Target, the eukaryotic small ribosomal subunit protein cS23 (possibly a single domain of it): MKQYKIKVLWLRNNIAIAVDRLIGDSLFPMTYYYFWPRTDAWEQLKIELDSQPGLFAKDKVVILNQVTRIIDYWQENKKSVFPNLSELQSHFPDLICSGCY

Starting binder, a 120-residue nanobody (VHH): QVQLQESGGGLVQPGGSLRLSCTASESTFSLYDMGWYRQISGKERELVARITADGSNTDYSDSVKGRFTITRDNTKNTVYLQMNSLKRGDTAVYYCNAERVYYGTLEDIWGQGTQVTVSS

Modelled complex:
Amino acid sequence: MKQYKIKVLWLRNNIAIAVDRLIGDSLFPMTYYYFWPRTDAWEQLKIELDSQPGLFAKDKVVILNQVTRIIDYWQENKKSVFPNLSELQSHFPDLICSGCY
Amino acid sequence: QVQLQESGGGLVQPGGSLRLSCTASESTFSLYDMGWYRQISGKERELVARITADGSNTDYSDSVKGRFTITRDNTKNTVYLQMNSLKRGDTAVYYCNAERVYYGTLEDIWGQGTQVTVSS
């Protein structure tokens, strides 16, 4: 996902997810943060990504599939110690995480 | 079912130009992001250029930026690849591709390919 970065806030009871556009070395906000499971963050991201002019269909699908995998990973690991950043990045190499140890 | 037909391939000298065309069988063409991919002998198929369904955004591989231009004409159900300043390394089979999200899944349609050969 060379043109986009997924950002998360790793929280005890929620994960918050947003998407940035990568232009050169700089990140620019593309979406708001949406909180899972407080809200349906996947559906909210889909709606916001669907509204983005110039976003290719393939890139949207790739982003949303990664969001699904991130939510599943958070769900499986939310009850333990905060995730090790290196371990998280072994599963999601391009993920930006706040609240990771 | 959309079907894609490429044309415009051939033999050209280094520094020369070609224009590839890809025509779709149905007016639903306007719903698809369109792309050109190429397969250099012995390598995996790679993106060359792509254009959004409404024409608002394009994307090019670094190896062709400034030399190739993708355009589309939704009234003719056709996407074009203008290839200028051709190099021997551009020799490949070029494939037309159409993509959209349809009922939550990526629909992905390919043409049969057209050969481009850059040789002196």
């Amino acid at each position: 996902m060379k043109q986009y970065k997924i950002k998360v806030l790793w929280l005890r009871n929620n994960i918050a997810i947003a998407v940035d556009r990568l232009i050169g070395d700089s990140l620019f906000p593309m979406t708001y943060y949406y909180f899972w499971p407080r809200t349906d963050a996947w559906e909210q991201l889909k709606i916001e990504l669907d509204s983005q002019p110039g976003l290719f269909a393939k890139d949207k699908v790739v982003i949303l599939n990664q969001v699904t995998r991130i939510i599943d990973y958070w769900q499986e690991n939310k009850k333990s110690v905060f995730p090790n950043l290196s371990e998280l990045q072994s599963h999601f190499p391009d993920l930006i995480c706040s609240g990771c140890y | 079912q959309v079907q894609l037909q490429e044309s415009g391939g051939g033999l050209v000298q280094p520094g020369g130009s070609l224009r590839l065309s890809c025509t779709a069988s149905e007016s639903t063409f306007s719903l698809y992001d369109m792309g050109w991919y190429r397969q250099i002998s012995g390598k995996e198929r790679e993106l060359v250029a792509r254009i959004t369904a409404d024409g608002s955004n394009t994307d090019y591989s670094d190896s062709v930026k400034g030399r190739f231009t993708i355009t589309r004409d939704n009234t003719k159900n056709t996407v074009y690849l203008q290839m200028n300043s051709l190099k021997r390394g551009d020799t490949a089979v070029y494939y037309c591709n159409a993509e959209r999200v349809y009922y939550g899944t990526l629909e992905d349609i390919w043409g049969q390919g057209t050969q481009v050969t850059v040789s002196s």

The site comprises target loop residues M1, Q3 and P53 to F56, helical residues A57, K58, D59 and V61, and strand residue R21. Numbering is sequential along each chain and follows no antibody scheme. All structures and effects on binding are computed, and none has been tested by experiment.

In the starting model, binder D33 (CDR1) and R50, T52 and D59 (CDR2) surround target F56. Binder R50 also forms a salt bridge with target D59, while binder D33 and N57 hydrogen-bond to the backbone of target A57 and G54, respectively. In CDR3, E99, V101 and L106 lie against the target helix. All substitutions are in the binder, and each variant is built on and compared with the running best, initially the starting design.

## Variant 1

R50I+V101Y is predicted to destabilize the complex. Binder I50 still touches target F56 but cannot form the salt bridge to target D59. The larger Y101 trades target A57 for K46, K60, V61 and L64, and binder E99 loses target K58. The new aromatic contacts may be too little to offset these losses.

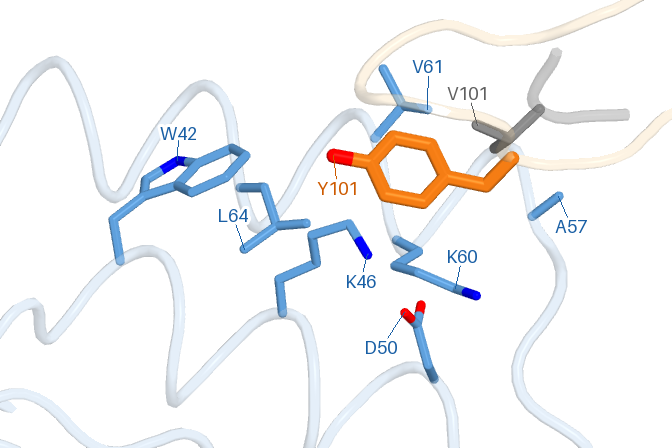
V101Y near target K46, K60, V61 and L64, with the old side chain in gray, the new one in orange and target residues in blue. Throughout, dashed lines are the polar contacts of just the one model drawn; a bond that most other predictions lack is treated as absent in the text.

## Variant 2

I51V+L106F is superior by the score and becomes the running best. In CDR2, binder V51 only grazes target F56, as I51 did. Binder F106 gives up target A57 but keeps K58 and V61, whose aliphatic carbons plausibly suit a flat ring. Binder N57 gains a hydrogen bond to target Q3, and binder D59 now reaches target M1. Either substitution could be responsible.

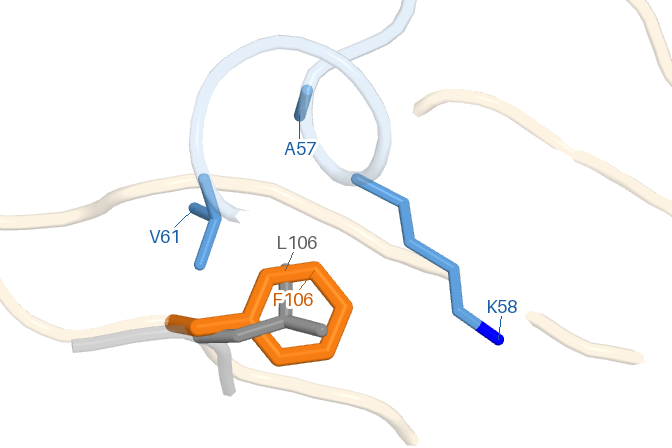
L106F beside target A57, K58 and V61.

## Variant 3

V51W+R100L is predicted to diminish binding sharply. No reliable binding geometry emerges. Binder V51 and R100 had only marginal contact with target F56 and A57, respectively, so lost contacts explain little. Position 51 usually faces the nanobody core, where tryptophan might distort CDR2.

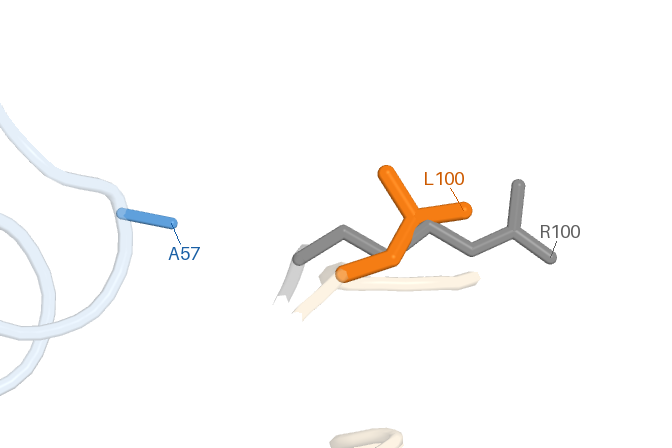
R100L near target A57, superposed on the earlier pose.

## Variant 4

L31R+D33N is far inferior by the score, and the binder cannot be placed with confidence. Binder L31 had no stable target contact, whereas D33 lay against target F56 and bonded to the A57 backbone. Asparagine is similar in size but neutral, and may be a weaker hydrogen-bond acceptor there. The added arginine could also contribute.

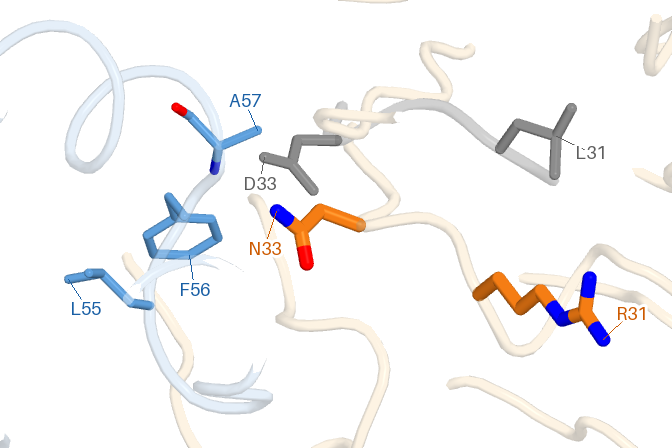
L31R+D33N with target L55, F56 and A57.

## Variant 5

R50I+E99L is predicted to destabilize the complex severely. Binder I50 touches target F56 and K58 without the salt bridge, and L99 extends from target K58 to A57 and V61. The binder shifts: its D33 moves from target F56 to A57, its Y103 meets target E43, and the contacts with target M1 and Q3 gained in variant 2 disappear. Nonpolar contact seems a poor replacement for two charges that complement target K58 and D59.

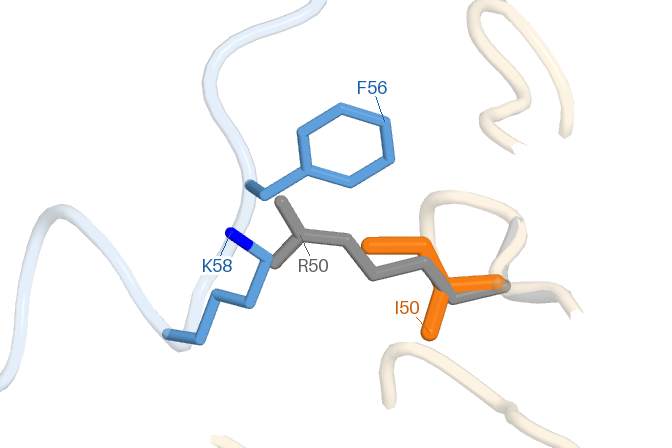
R50I near target F56 and K58, with the old binder superposed on the new pose.

## Variant 6

T52H+S56M leaves predicted binding essentially unchanged, and neither substitution is kept. Binder H52 retains the threonine's contacts with target G54 and F56, and adds packing and a backbone hydrogen bond at L55. However, binder M56 loses the serine's faint contact with target G54, and binder N57 no longer bonds to target Q3. Gains and losses may cancel.

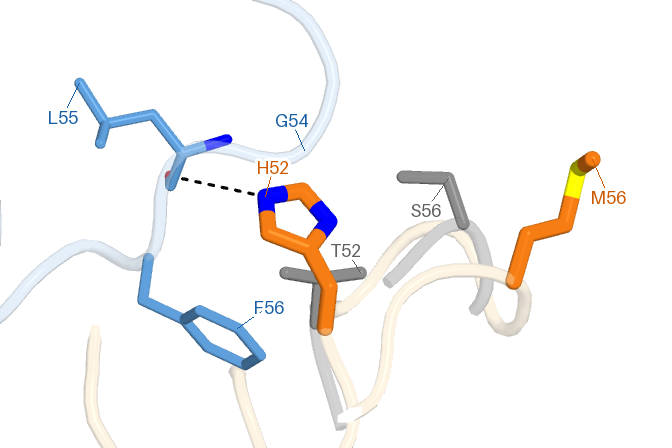
T52H+S56M beside target G54, L55 and F56.

## Variant 7

With N57L+D59W, predicted binding diminishes greatly, and the model finds no dependable pose. Binder N57 had hydrogen-bonded to target Q3 and the G54 backbone, which a leucine side chain cannot do. Binder D59 had rested against target M1, Q3 and F56, where tryptophan may be too bulky.

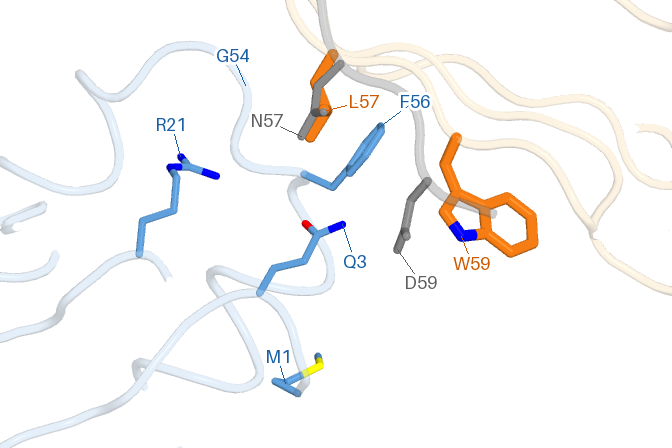
N57L+D59W with target M1, Q3, G54 and F56.

## Variant 8

R50L+E99W is predicted to be strongly destabilizing. The binder's position becomes uncertain. As in variant 5, hydrophobic residues replace both the salt-bridge partner of target D59 and the acid beside target K58, again suggesting that this charged stretch of helix prefers charged partners.

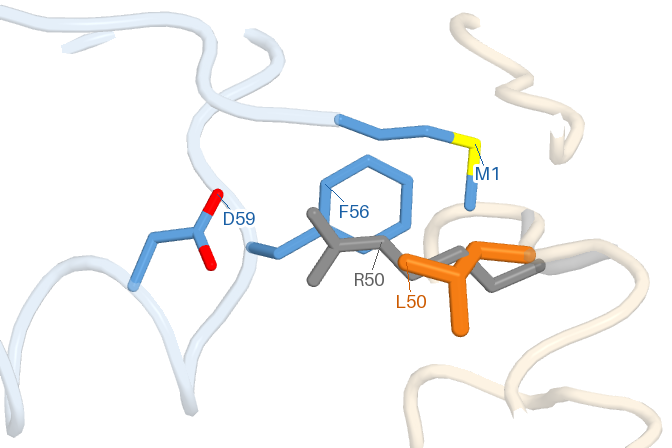
R50L near target F56 and D59, superposed on the earlier pose.

## Variant 9

S56L+T58Y is predicted to boost binding, and both substitutions are carried forward. Binder L56 brushes target P53 as well as G54. Binder Y58 hydrogen-bonds through its backbone to target Q3, which T58 only grazed, and binder D54 gains a bond to the target G54 backbone. Since neither bond uses a new side chain, the benefit may come from better seating of CDR2.

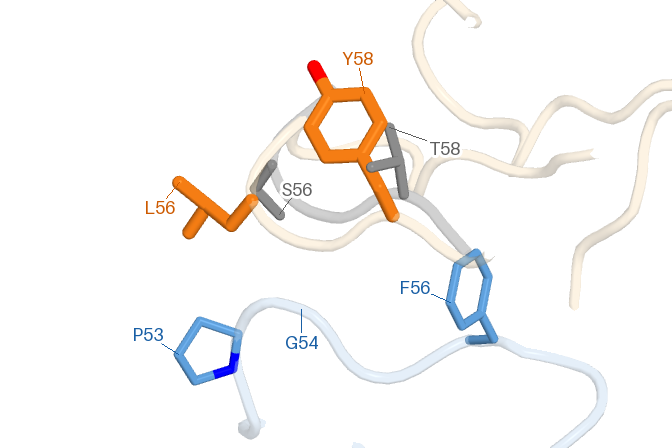
S56L+T58Y near target P53, G54 and F56.

## Variant 10

By the score, R50F+D59G is far inferior. It yields no trustworthy complex. Both original binder side chains had flanked target F56. Phenylalanine cannot pair with the charge of target D59, and glycine leaves no side chain to contact the ring.

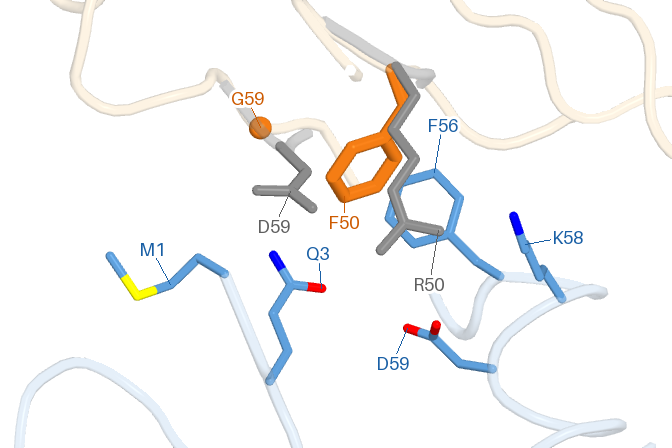
R50F+D59G with target F56, K58 and D59, superposed on the earlier pose.

## Variant 11

A large drop in binding is predicted for R50F+V51D, again without a well-defined pose. The arginine that paired with target D59 is gone, and a charge replaces binder V51, which lay at the fringe of target F56 and probably points inward. Either change could be disruptive.

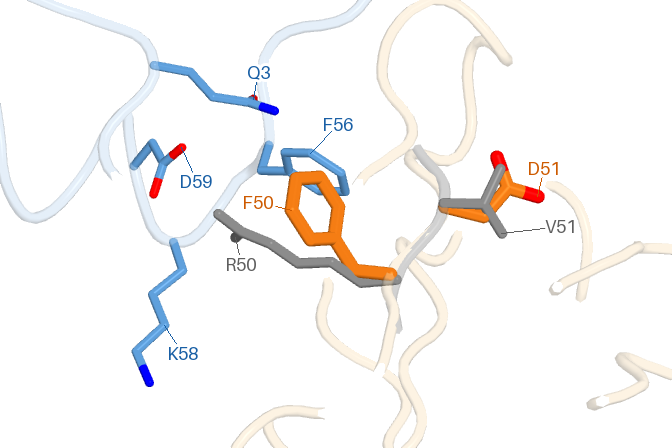
R50F+V51D with target F56, K58 and D59, superposed on the earlier pose.

## Variant 12

V51I+T52S is predicted to diminish binding. Binder I51 remains marginal to target F56, and S52 touches target G54 and F56 as T52 did. The contacts do not explain the decline, although losing the threonine methyl could loosen the fit.

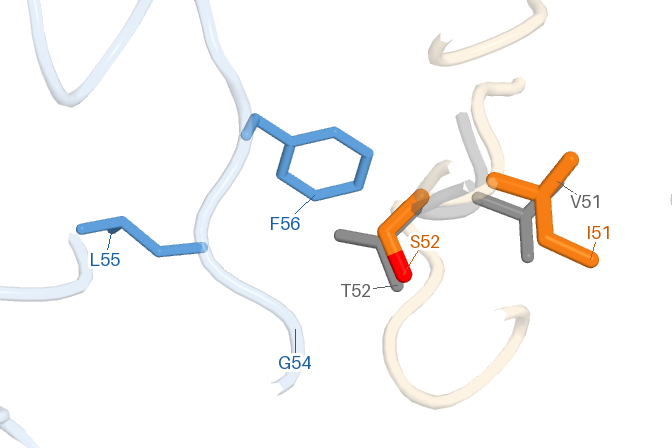
V51I+T52S beside target G54, L55 and F56.

## Variant 13

Y58P+F106Y scores as inferior. Proline has no backbone NH and constrains the chain, which may explain why binder position 58 loses its bond to target Q3. Binder Y106 keeps the contacts with target K58 and V61. Elsewhere, binder T52 gains target L55, while binder E99 loses target K58.

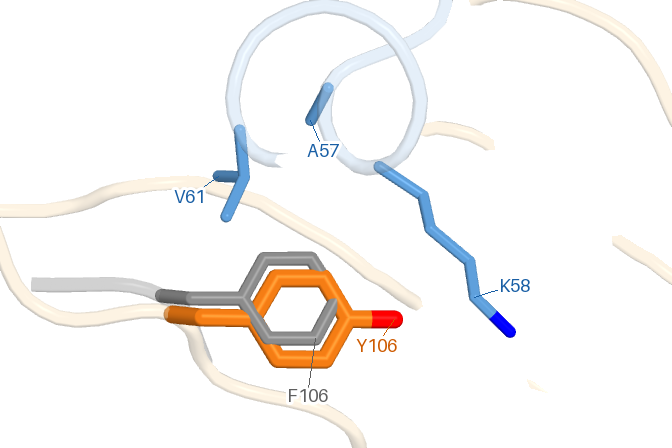
F106Y beside target A57, K58 and V61.

## Variant 14

R50K+F106D is predicted to destabilize the complex substantially. Binder K50 touches target F56 but, despite its charge, forms no salt bridge, perhaps because it lacks arginine's reach and broad guanidinium group. The short, charged binder D106 loses target K58 and only skims V61, leaving a surface that the ring had covered.

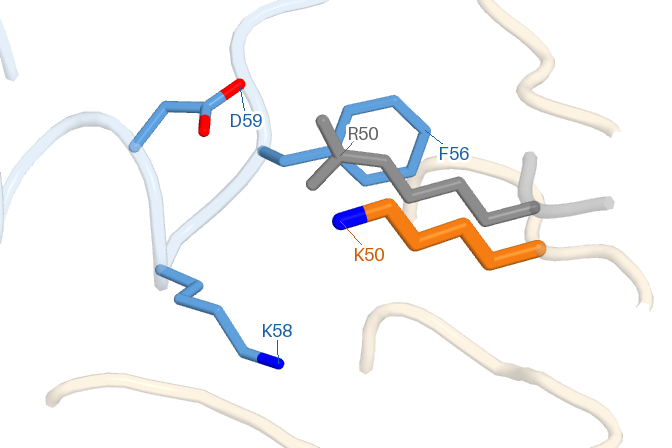
R50K with target F56, K58 and D59.

## Variant 15

V51I+L56S, which restores two starting residues, is inferior by the score. Binder I51 again only grazes target F56. Binder S56 hydrogen-bonds to the target G54 backbone, but binder D54 loses its own bond there. Leucine may help by leaving that partner to D54, although V51I could also account for the decline.

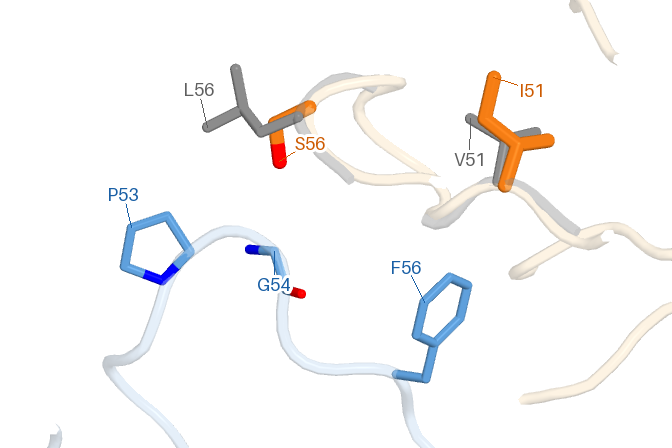
V51I+L56S near target P53, G54 and F56.

## Variant 16

D33N+V51I is predicted to diminish binding drastically, leaving no credible pose. V51I accompanied milder declines in variants 12 and 15, whereas both variants containing D33N lose a defined pose. This points to binder D33, at target F56 and the A57 backbone, as the likelier cause, although it is never changed alone.

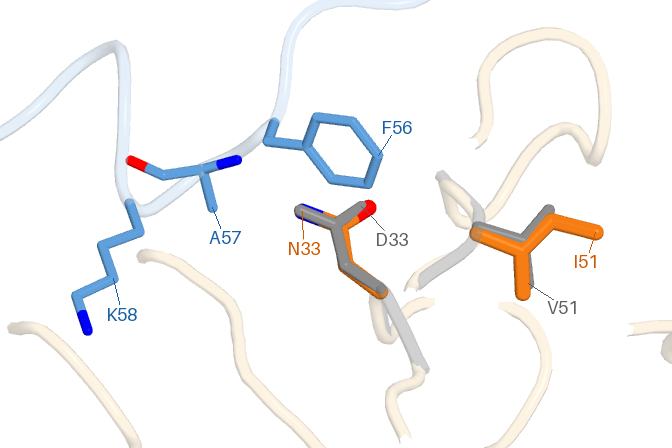
D33N+V51I with target F56, A57 and K58, superposed on the earlier pose.

## Overall best design

The best design is variant 9, which carries I51V+S56L+T58Y+L106F. It is far superior to the starting design by the score, and its interface is predicted with moderate confidence.

Final sequence: QVQLQESGGGLVQPGGSLRLSCTASESTFSLYDMGWYRQISGKERELVARVTADGLNYDYSDSVKGRFTITRDNTKNTVYLQMNSLKRGDTAVYYCNAERVYYGTFEDIWGQGTQVTVSS

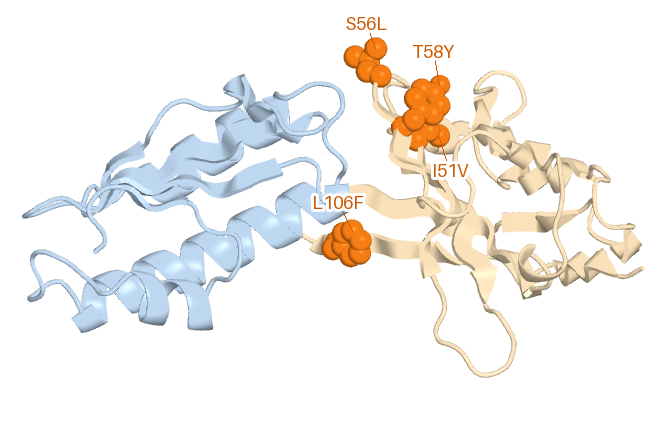
The final complex, with the target in pale blue, the binder in pale orange and side chains that differ from the start as orange spheres.

## What the predictions favor

Because substitutions come in pairs, preferences at single positions are inferences. The predictions favor a binder that encloses target F56 with D33, R50, T52 and D59. Binder position 33 appears to need an acid for the target A57 backbone, and position 50 an arginine for target D59. Every variant that replaces either residue is predicted to be inferior, even with asparagine at 33 or lysine at 50.

Along the target loop, the models favor hydrogen bonds from binder D54 and N57 to the G54 backbone, and from binder N57 and the Y58 backbone to Q3. Leucine at binder position 56 and valine at 51 accompany this arrangement. Against the target helix, they favor binder E99 beside K58 and a nonpolar ring, F106, over K58 and V61.

The binder changes to avoid are hydrophobic replacements at 50, 57 and 99, tryptophan or a charge at 51, proline at 58, tryptophan or glycine at 59, and an acid at 106.